A Nanobody Against a DUF3173 Domain, One Mutant at a Time

The target is a DUF3173 domain-containing protein from Bacillota, and the binder is a nanobody of 126 residues. Every structure here, and every change in binding, is a computational model's prediction and not a laboratory observation.

Target sequence: MNTTDTKSDLESLGFKPSVATRIIRESKILMVNKGFNFYDNSKLGLVPKKAVEEILGFSLTFEKKSA

Starting nanobody: QVQLQESGGGLVQAGGSLRLSCAASGSSISDSEMGWYRQAPGKEREFVAGIITERVINYADSVKGRFTISRDNAKNTVYLQMNSLKPEDTAVYYCAVRDLLSSSLYRRRRDNIDYWGQGTQVTVSS

Predicted complex (target, then binder):
Amino acid sequence: MNTTDTKSDLESLGFKPSVATRIIRESKILMVNKGFNFYDNSKLGLVPKKAVEEILGFSLTFEKKSA
Amino acid sequence: QVQLQESGGGLVQAGGSLRLSCAASGSSISDSEMGWYRQAPGKEREFVAGIITERVINYADSVKGRFTISRDNAKNTVYLQMNSLKPEDTAVYYCAVRDLLSSSLYRRRRDNIDYWGQGTQVTVSS
């Protein structure tokens, strides 16, 4: 099970680039608010899938190989 | 400003089908989640189905397999096909739009609706 998402992963599901960018940014903010300062990084393009799902209120179940 | 007009509600016998429509006007909804919520008497409004893209669709567990959400971008319209209706599906059904680019997404919990329709009554008799 894939535990992370990138902008490209979201675009592959049909999200427009601007929406995908916003979702990544909002997910990083969510993680920082939970105390995970690793995500306080403008160059970081990888976020937890669960954070994305919390932001959207949707389950994003798809398979992706680990990097 | 988005205006939402629901249609397709009515009275139907258990086991029957209805198709709800929600036409949006005022601006494009292509960057938005569209969805359906319902509220039965004495209960809180609850999520039924939502669609962002043809690949990003979600249903409440109580309606999975019976309801299908779809959208027609050319008509700026979302549909809810309701099959195998049960008396417990009786409710006022509301169309909802959540703008995925607005600041409300990041300031709100997941039930962050920017626009609501006026609702359409669905009544399922036994």

Residues are numbered sequentially along each chain, not by an antibody scheme. The nanobody sits on a largely greasy surface of the target, built from helices and the loops between them. In CDR1, binder D31 forms a salt bridge with target K16, S30 hydrogen-bonds to the same lysine, and E33 lies against target F58. In CDR2, binder I52 and V56 pack on target F15 and F58, and V56 also reaches L13. The side chains of T53 and R55 hydrogen-bond to the backbone of target L13 and S12, while N58 rests on F58. In CDR3, binder L100 and L101 cover target V19, L105 packs on R22 and I55, and the R98 side chain hydrogen-bonds to the backbone of L56. The backbones of L101 and S103 hydrogen-bond to R22. This design is the first current lead.

1. The first mutant carries E33Y in CDR1 with L105F and R110G in CDR3. It comes out level with the current lead, which stays in place. Binder Y33 still packs on target F58, as E33 did. F105 keeps I55 but trades R22 for L56, while neighboring Y106 picks up R22. R110 has no steady contact before or after, and S30 loses its hydrogen bond to K16. Contacts gained and lost may roughly cancel, since F105 is still a large greasy side chain on a greasy patch.

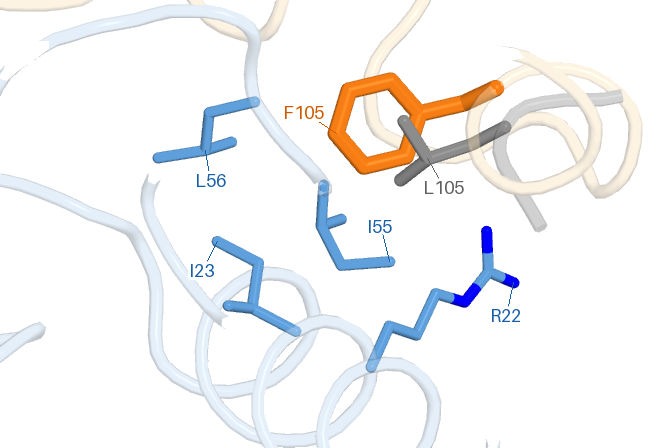
Close-up of L105F near target residues R22, I23, I55 and L56, with the old side chain gray, the new one orange and the target blue. Here and below, any dashes link polar atoms that lie close in one sampled model; the text counts only contacts that most of the models share.

2. Next come I52V and N58V in CDR2 with L100D in CDR3. This mutant is predicted to impair binding, so the starting design remains the current lead. There, binder I52 packs on target F15 and F58, N58 on F58, and L100 on V19. The model finds no reliable placement for the mutant, so its new contacts are unknown. A likely contributor is L100D, which puts a negative charge where a greasy side chain had met V19.

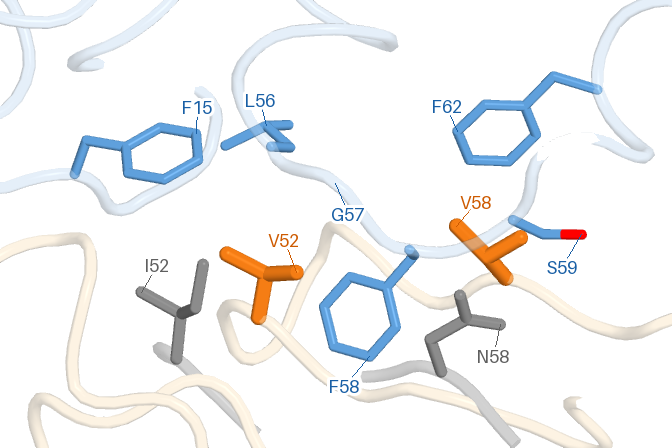
Close-up of I52V and N58V near target residues F15, L56, G57, F58, S59 and F62.

3. The third mutant pairs T53L in CDR2 with L105Q in CDR3. It comes out behind in the prediction, and the current lead is unchanged. Binder T53 had hydrogen-bonded through its side chain to the backbone of target L13 and packed on G14; L105 had packed on R22 and I55. No dependable pose shows what replaces these contacts. Both mutations may reverse the polarity that suits their sites: leucine's side chain cannot hydrogen-bond, and glutamine is polar where a greasy residue sat.

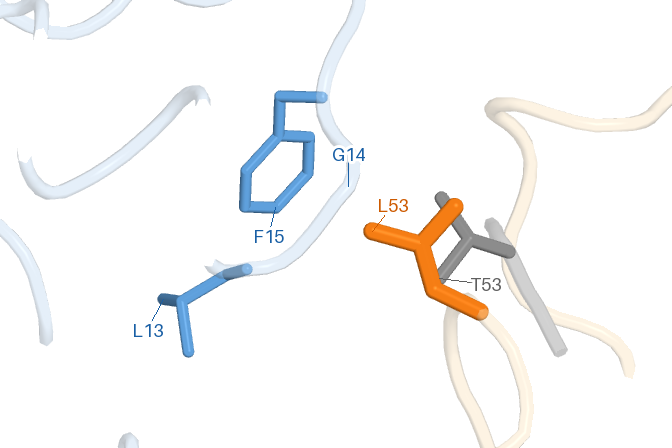
Close-up of T53L near target residues L13, G14 and F15.

4. V56P and N58Y in CDR2 are now combined with L101V in CDR3. The modelled interface deteriorates, and the starting design is kept. In it, binder V56 packs on target L13, F15 and F58, N58 on F58, and L101 on S18 and V19, with a backbone hydrogen bond to R22. The mutant's own contacts cannot be read with confidence. Valine is smaller than leucine, so position 101 may cover less of the target, but the three mutations cannot be separated.

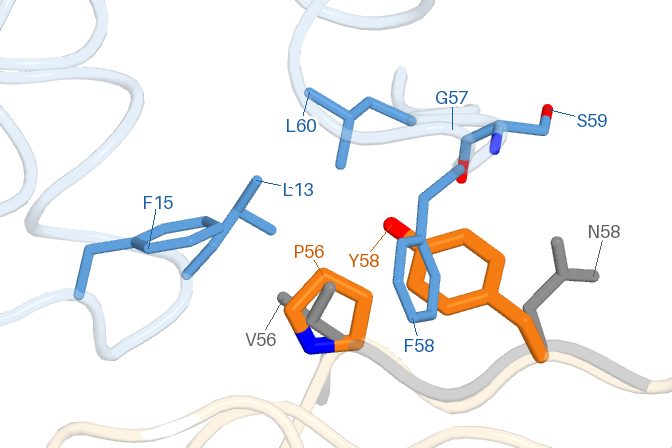
Close-up of N58Y and V56P, with the mutant laid onto the earlier design's pose, near target residues L13, F15, G57, F58, S59 and L60.

5. This mutant joins E33Y in CDR1, T53N in CDR2 and S103Y in CDR3. It is predicted to impair binding, leaving the current lead where it was. The contacts at stake are binder E33 on target F58, the T53 side chain's hydrogen bond to the L13 backbone, and the S103 backbone's hydrogen bond to R22. The model does not settle on a trustworthy arrangement for the new residues. One possible factor is the much greater bulk of tyrosine at 103, close to R22.

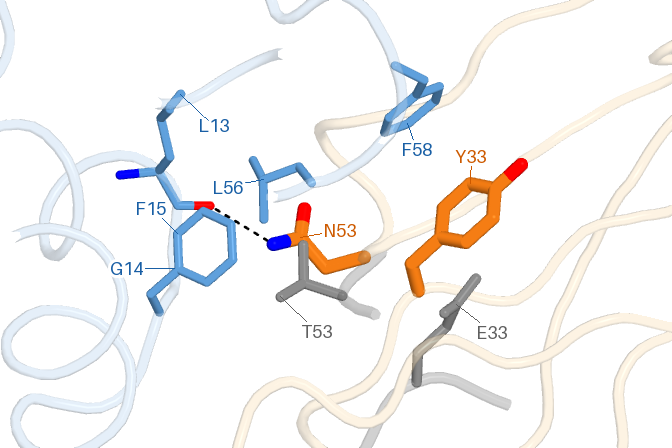
Close-up of T53N and E33Y near target residues L13, G14, F15, L56 and F58.

6. R108K and I113Y, both late in CDR3, make up the next mutant. It comes out far ahead in the prediction and becomes the current lead. Neither position steadily touches the target, before or after. The changes appear elsewhere: binder V56 now packs on target L60, and N58 packs on S59 and hydrogen-bonds through its side chain to the S59 backbone, while S30 loses its hydrogen bond to K16. These shifts do not explain so large a gain, and which mutation matters remains open.

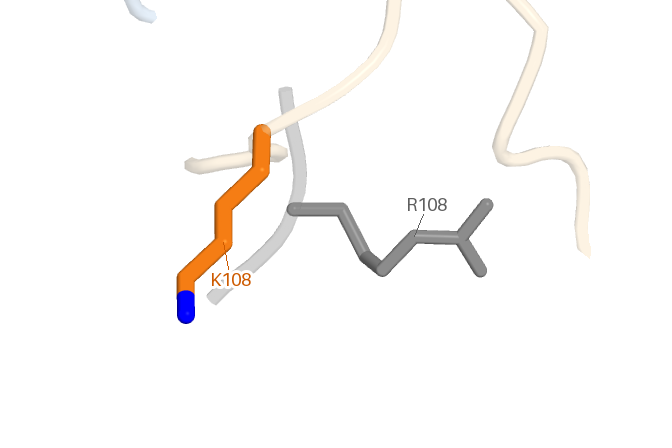
Close-up of R108K, with the old binder laid onto the new pose; no target residue is close enough to be drawn.

7. Onto this new lead go I51M in CDR2 and L101P in CDR3. The modelled interface deteriorates greatly, and the current lead stands. Binder I51 only grazes target F58, whereas L101 packs on V19 and hydrogen-bonds to R22 through its backbone. With no confident placement, the fate of these contacts is unknown. Proline, like the valine tried earlier at 101, is smaller than leucine and may fill the space by V19 less well.

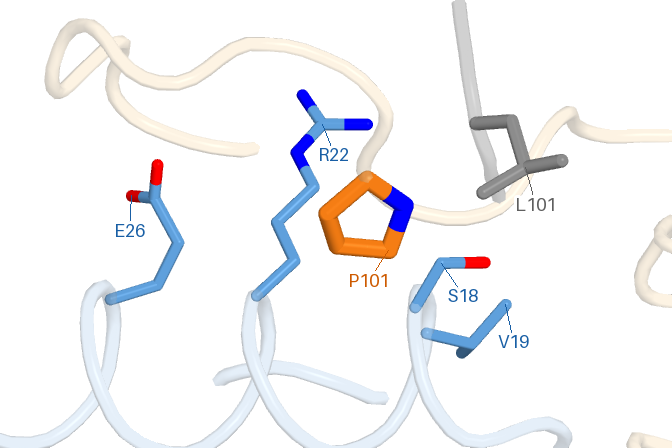
Close-up of L101P, with the mutant laid onto the earlier design's pose, near target residues S18, V19, R22 and E26.

8. I57V and N58R in CDR2 are tested with S102D in CDR3. Binding is predicted to be impaired by a wide margin, and the current lead is retained. Binder N58 is the main contact lost from view: it packs on target F58 and S59 and hydrogen-bonds to the S59 backbone. I57 lightly touches F58 and F62, and S102 lightly touches R22. The mutant's pose is unresolved. Arginine's extra bulk and positive charge may not suit the place of a small, neutral asparagine.

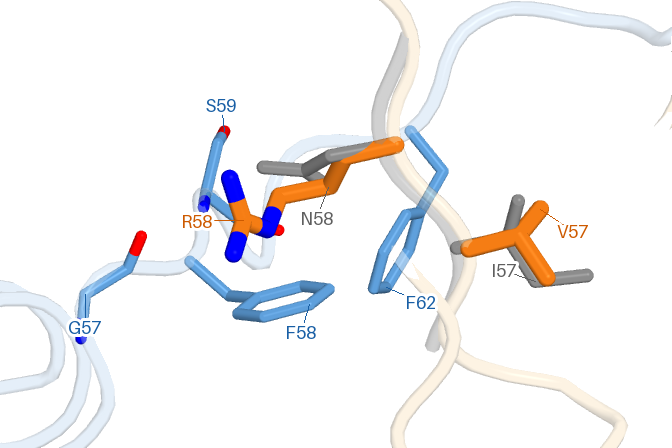
Close-up of N58R and I57V, with the mutant laid onto the earlier design's pose, near target residues G57, F58, S59 and F62.

9. E33M in CDR1 meets Y106I and N112Y in CDR3. This mutant comes out ahead in the prediction and is the new current lead. Binder M33 packs on target L56 as well as F58. Y106 had packed on E54 and I55 and hydrogen-bonded to E54; I106 packs instead on I29 and L30. Y112, where N112 had no steady contact, packs on I55, L56 and G57 and hydrogen-bonds to the E54 backbone. R98 moves its hydrogen bond from the L56 backbone to that of I55, L101 gains S18, and R110 loses a hydrogen bond to the G57 backbone. Greasier side chains on greasy target residues probably help, though the three mutations arrive together.

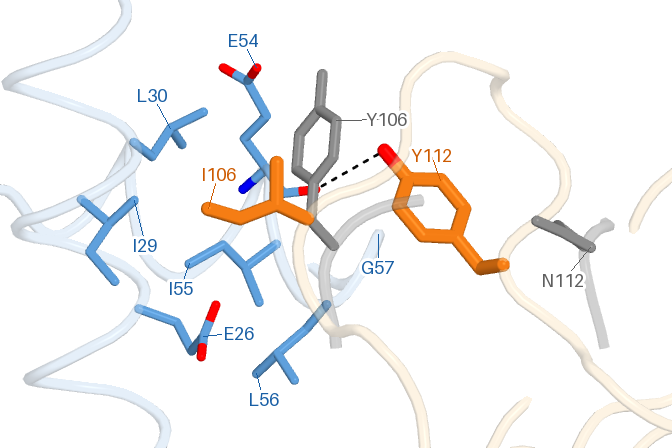
Close-up of Y106I and N112Y near target residues E26, I29, L30, E54, I55, L56 and G57.

10. The next mutant has I52P in CDR2 with I106P and R110H in CDR3. It falls far behind in the prediction, so the current lead holds. Binder P52 keeps target F58 but loses F15 and L56, and P106 exchanges I29 and L30 for I55. Position 110 has no steady contact either way. V56 also loses F15 and L105 loses I23, while L100 gains F15 and R98 returns to the L56 backbone. Proline is smaller than isoleucine, which may explain the thinner greasy packing.

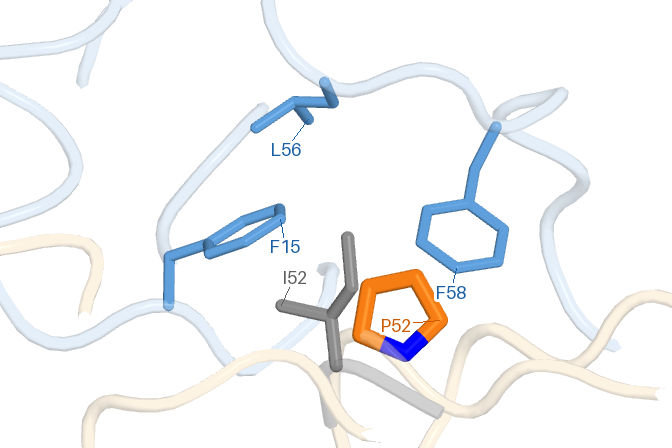
Close-up of I52P near target residues F15, L56 and F58.

11. T53W in CDR2 is combined with R98L and S102D in CDR3. The modelled interface is much the worse for it, and the current lead is not replaced. Binder T53 hydrogen-bonds to the L13 backbone and packs on target G14 and F15; R98 hydrogen-bonds to the I55 backbone; S102 merely brushes R22. No reliable pose shows their replacements. At 98, at least, leucine's side chain cannot make a hydrogen bond, a probable part of the loss.

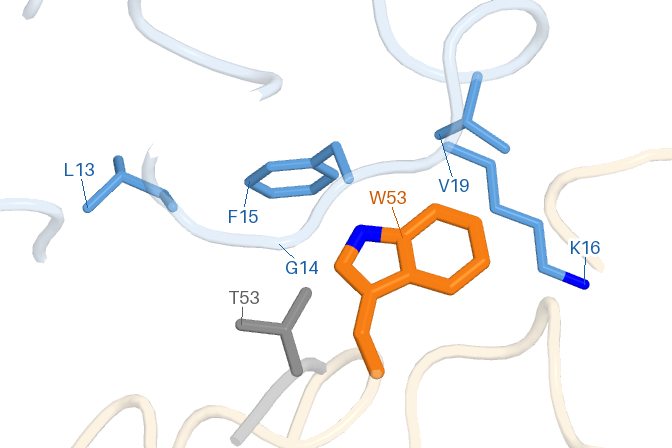
Close-up of T53W, with the mutant laid onto the earlier design's pose, near target residues L13, G14, F15, K16 and V19.

12. D31S in CDR1 and G50S in CDR2 come next. The mutant is predicted to impair binding, and the current lead stays. Binder D31 packs on target K16 and forms a salt bridge with it; S31 only skims K16 and V19. S50 does pack on F58, F47 joins it there, and L100 gains F15. Against that, M33 and I52 lose L56, and V56 loses F15. Losing the negative charge opposite K16 is a plausible cause.

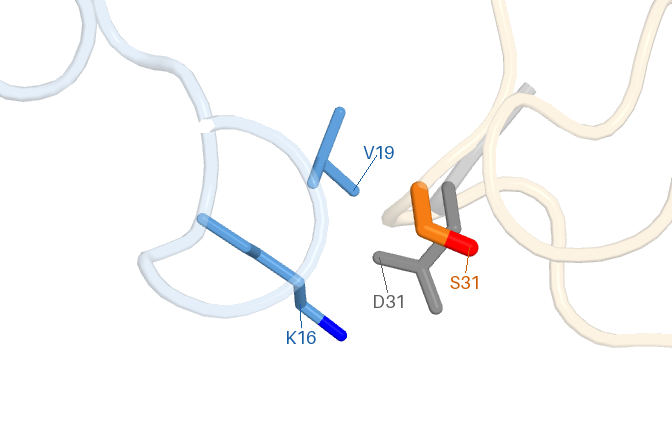
Close-up of D31S near target residues K16 and V19.

13. Here I51L in CDR2 accompanies L105T and Y112G in CDR3. The prediction puts this mutant far behind, and the current lead survives. Binder L105 had packed on target R22, I23, E26 and I55; T105 has no steady contact. Y112's packing on I55, L56 and G57 and its hydrogen bond to the E54 backbone also vanish with G112. Position 51 still just touches F58. R98 gains L56 and I106 gains R22, but M33 and I52 lose L56, and V56 loses L60. Two large side chains have become small ones, which may leave the surface poorly covered.

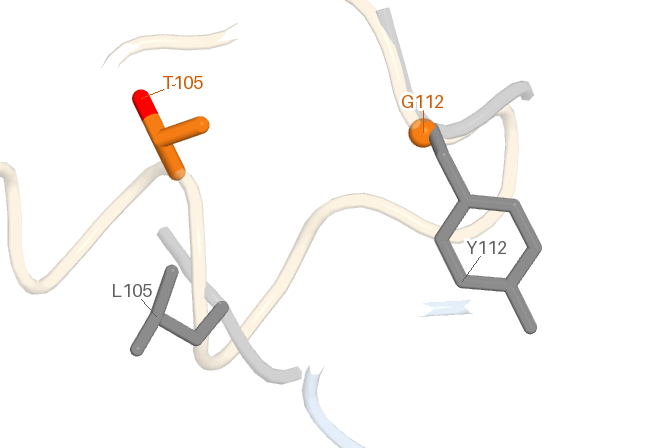
Close-up of L105T and Y112G, with the old binder laid onto the new pose; no target residue is close enough to be drawn.

14. S30T in CDR1 joins G50R and T53L in CDR2. Binding is predicted to be strongly impaired, and the current lead is kept. Binder S30 and G50 make only light contact, with target K16 and F58 respectively, but T53 hydrogen-bonds to the L13 backbone and packs on G14 and F15. The new arrangement is not resolved. As in the earlier T53L mutant, leucine cannot supply the side-chain hydrogen bond, though G50R and S30T may matter too.

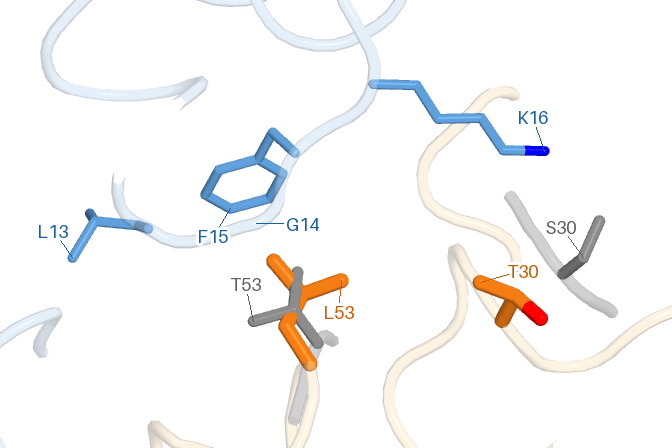
Close-up of T53L and S30T near target residues L13, G14, F15 and K16.

15. This mutant brings S30E and M34L in CDR1 and S104N in CDR3. It is predicted to improve binding and takes over as the current lead. Binder S30 had scarcely met target K16; E30 packs on it and forms a salt bridge. L34 and N104 keep the light contacts of their predecessors, with F58 and R22, and L105 loses I23. The new opposite-charge pairing is the likeliest contributor, but the other two mutations are not ruled out.

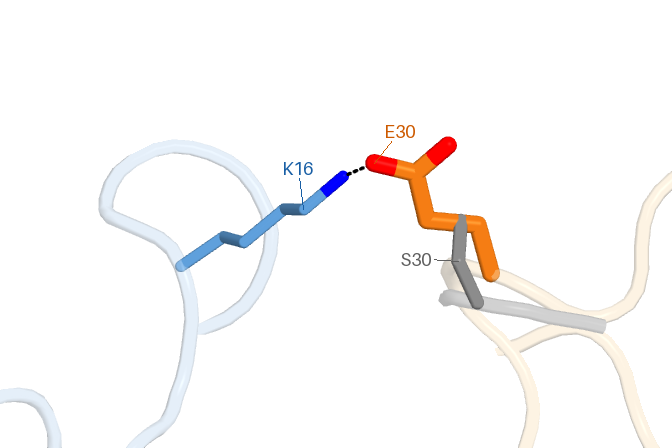
Close-up of S30E near target residue K16.

16. S102D, I106L and Y112R all fall in CDR3. The mutant comes out behind in the prediction, and the current lead remains. Binder L106 keeps target I29 and L30 and adds E26 and I55, while D102 still only grazes R22. At 112 the change is a loss: Y112 packs on L56 and G57 and hydrogen-bonds to the E54 backbone, but R112 packs on G57 alone. Exchanging a broad aromatic ring for a charged chain may outweigh what L106 gains.

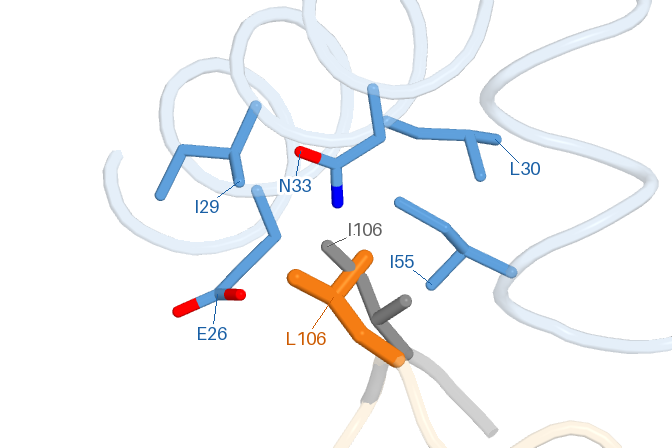
Close-up of I106L near target residues E26, I29, L30, N33 and I55.

The overall best is therefore the mutant from paragraph 15, predicted to bind far better than the starting design. It carries S30E, E33M, M34L, S104N, Y106I, R108K, N112Y and I113Y.

Best design: QVQLQESGGGLVQAGGSLRLSCAASGSSIEDSMLGWYRQAPGKEREFVAGIITERVINYADSVKGRFTISRDNAKNTVYLQMNSLKPEDTAVYYCAVRDLLSSNLIRKRRDYYDYWGQGTQVTVSS

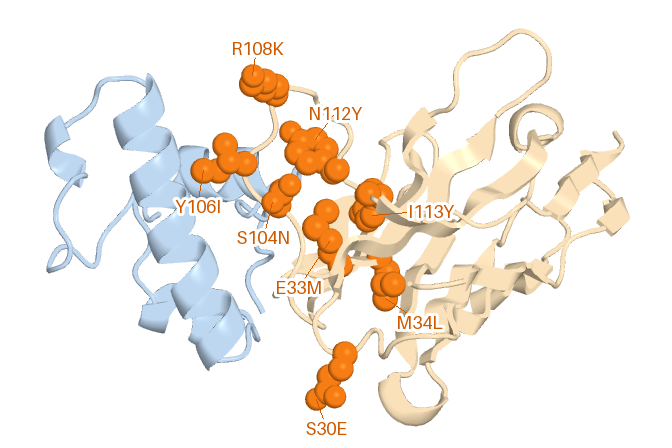
The whole final complex, with the target pale blue, the binder pale orange and the side chains that differ from the start shown as orange spheres.

What does this target want from a binder? Since every mutant combines mutations, these lessons are what the predictions favor, not isolated effects. Opposite target K16, they favor negative charge: D31 and E30 both form salt bridges there. Along target F15, L56 and F58, they favor greasy side chains of good size, with I52 and V56 in CDR2 and M33 in CDR1. Around V19 and R22, they favor leucine at 100, 101 and 105; F105 held level, but smaller or polar replacements at these positions all appeared in losing mutants. Near I29 and L30, I106 serves well, and L106 packs at least as widely, though its mutant lost. Y112 suits the edge formed by E54, L56 and G57, where glycine and arginine kept less contact.

Some polar side chains also deserve protection. T53, N58 and R98 hydrogen-bond to the target's backbone, and every mutant that replaced T53 or N58, or removed R98, came out behind. R55 does the same job but was never varied. Proline at 52, 56, 101 or 106 is best avoided, as is S102D, which appears only in losing mutants, though always in company. Finally, R108K and I113Y accompany a large predicted gain without touching the target, a reminder that contacts alone do not explain everything.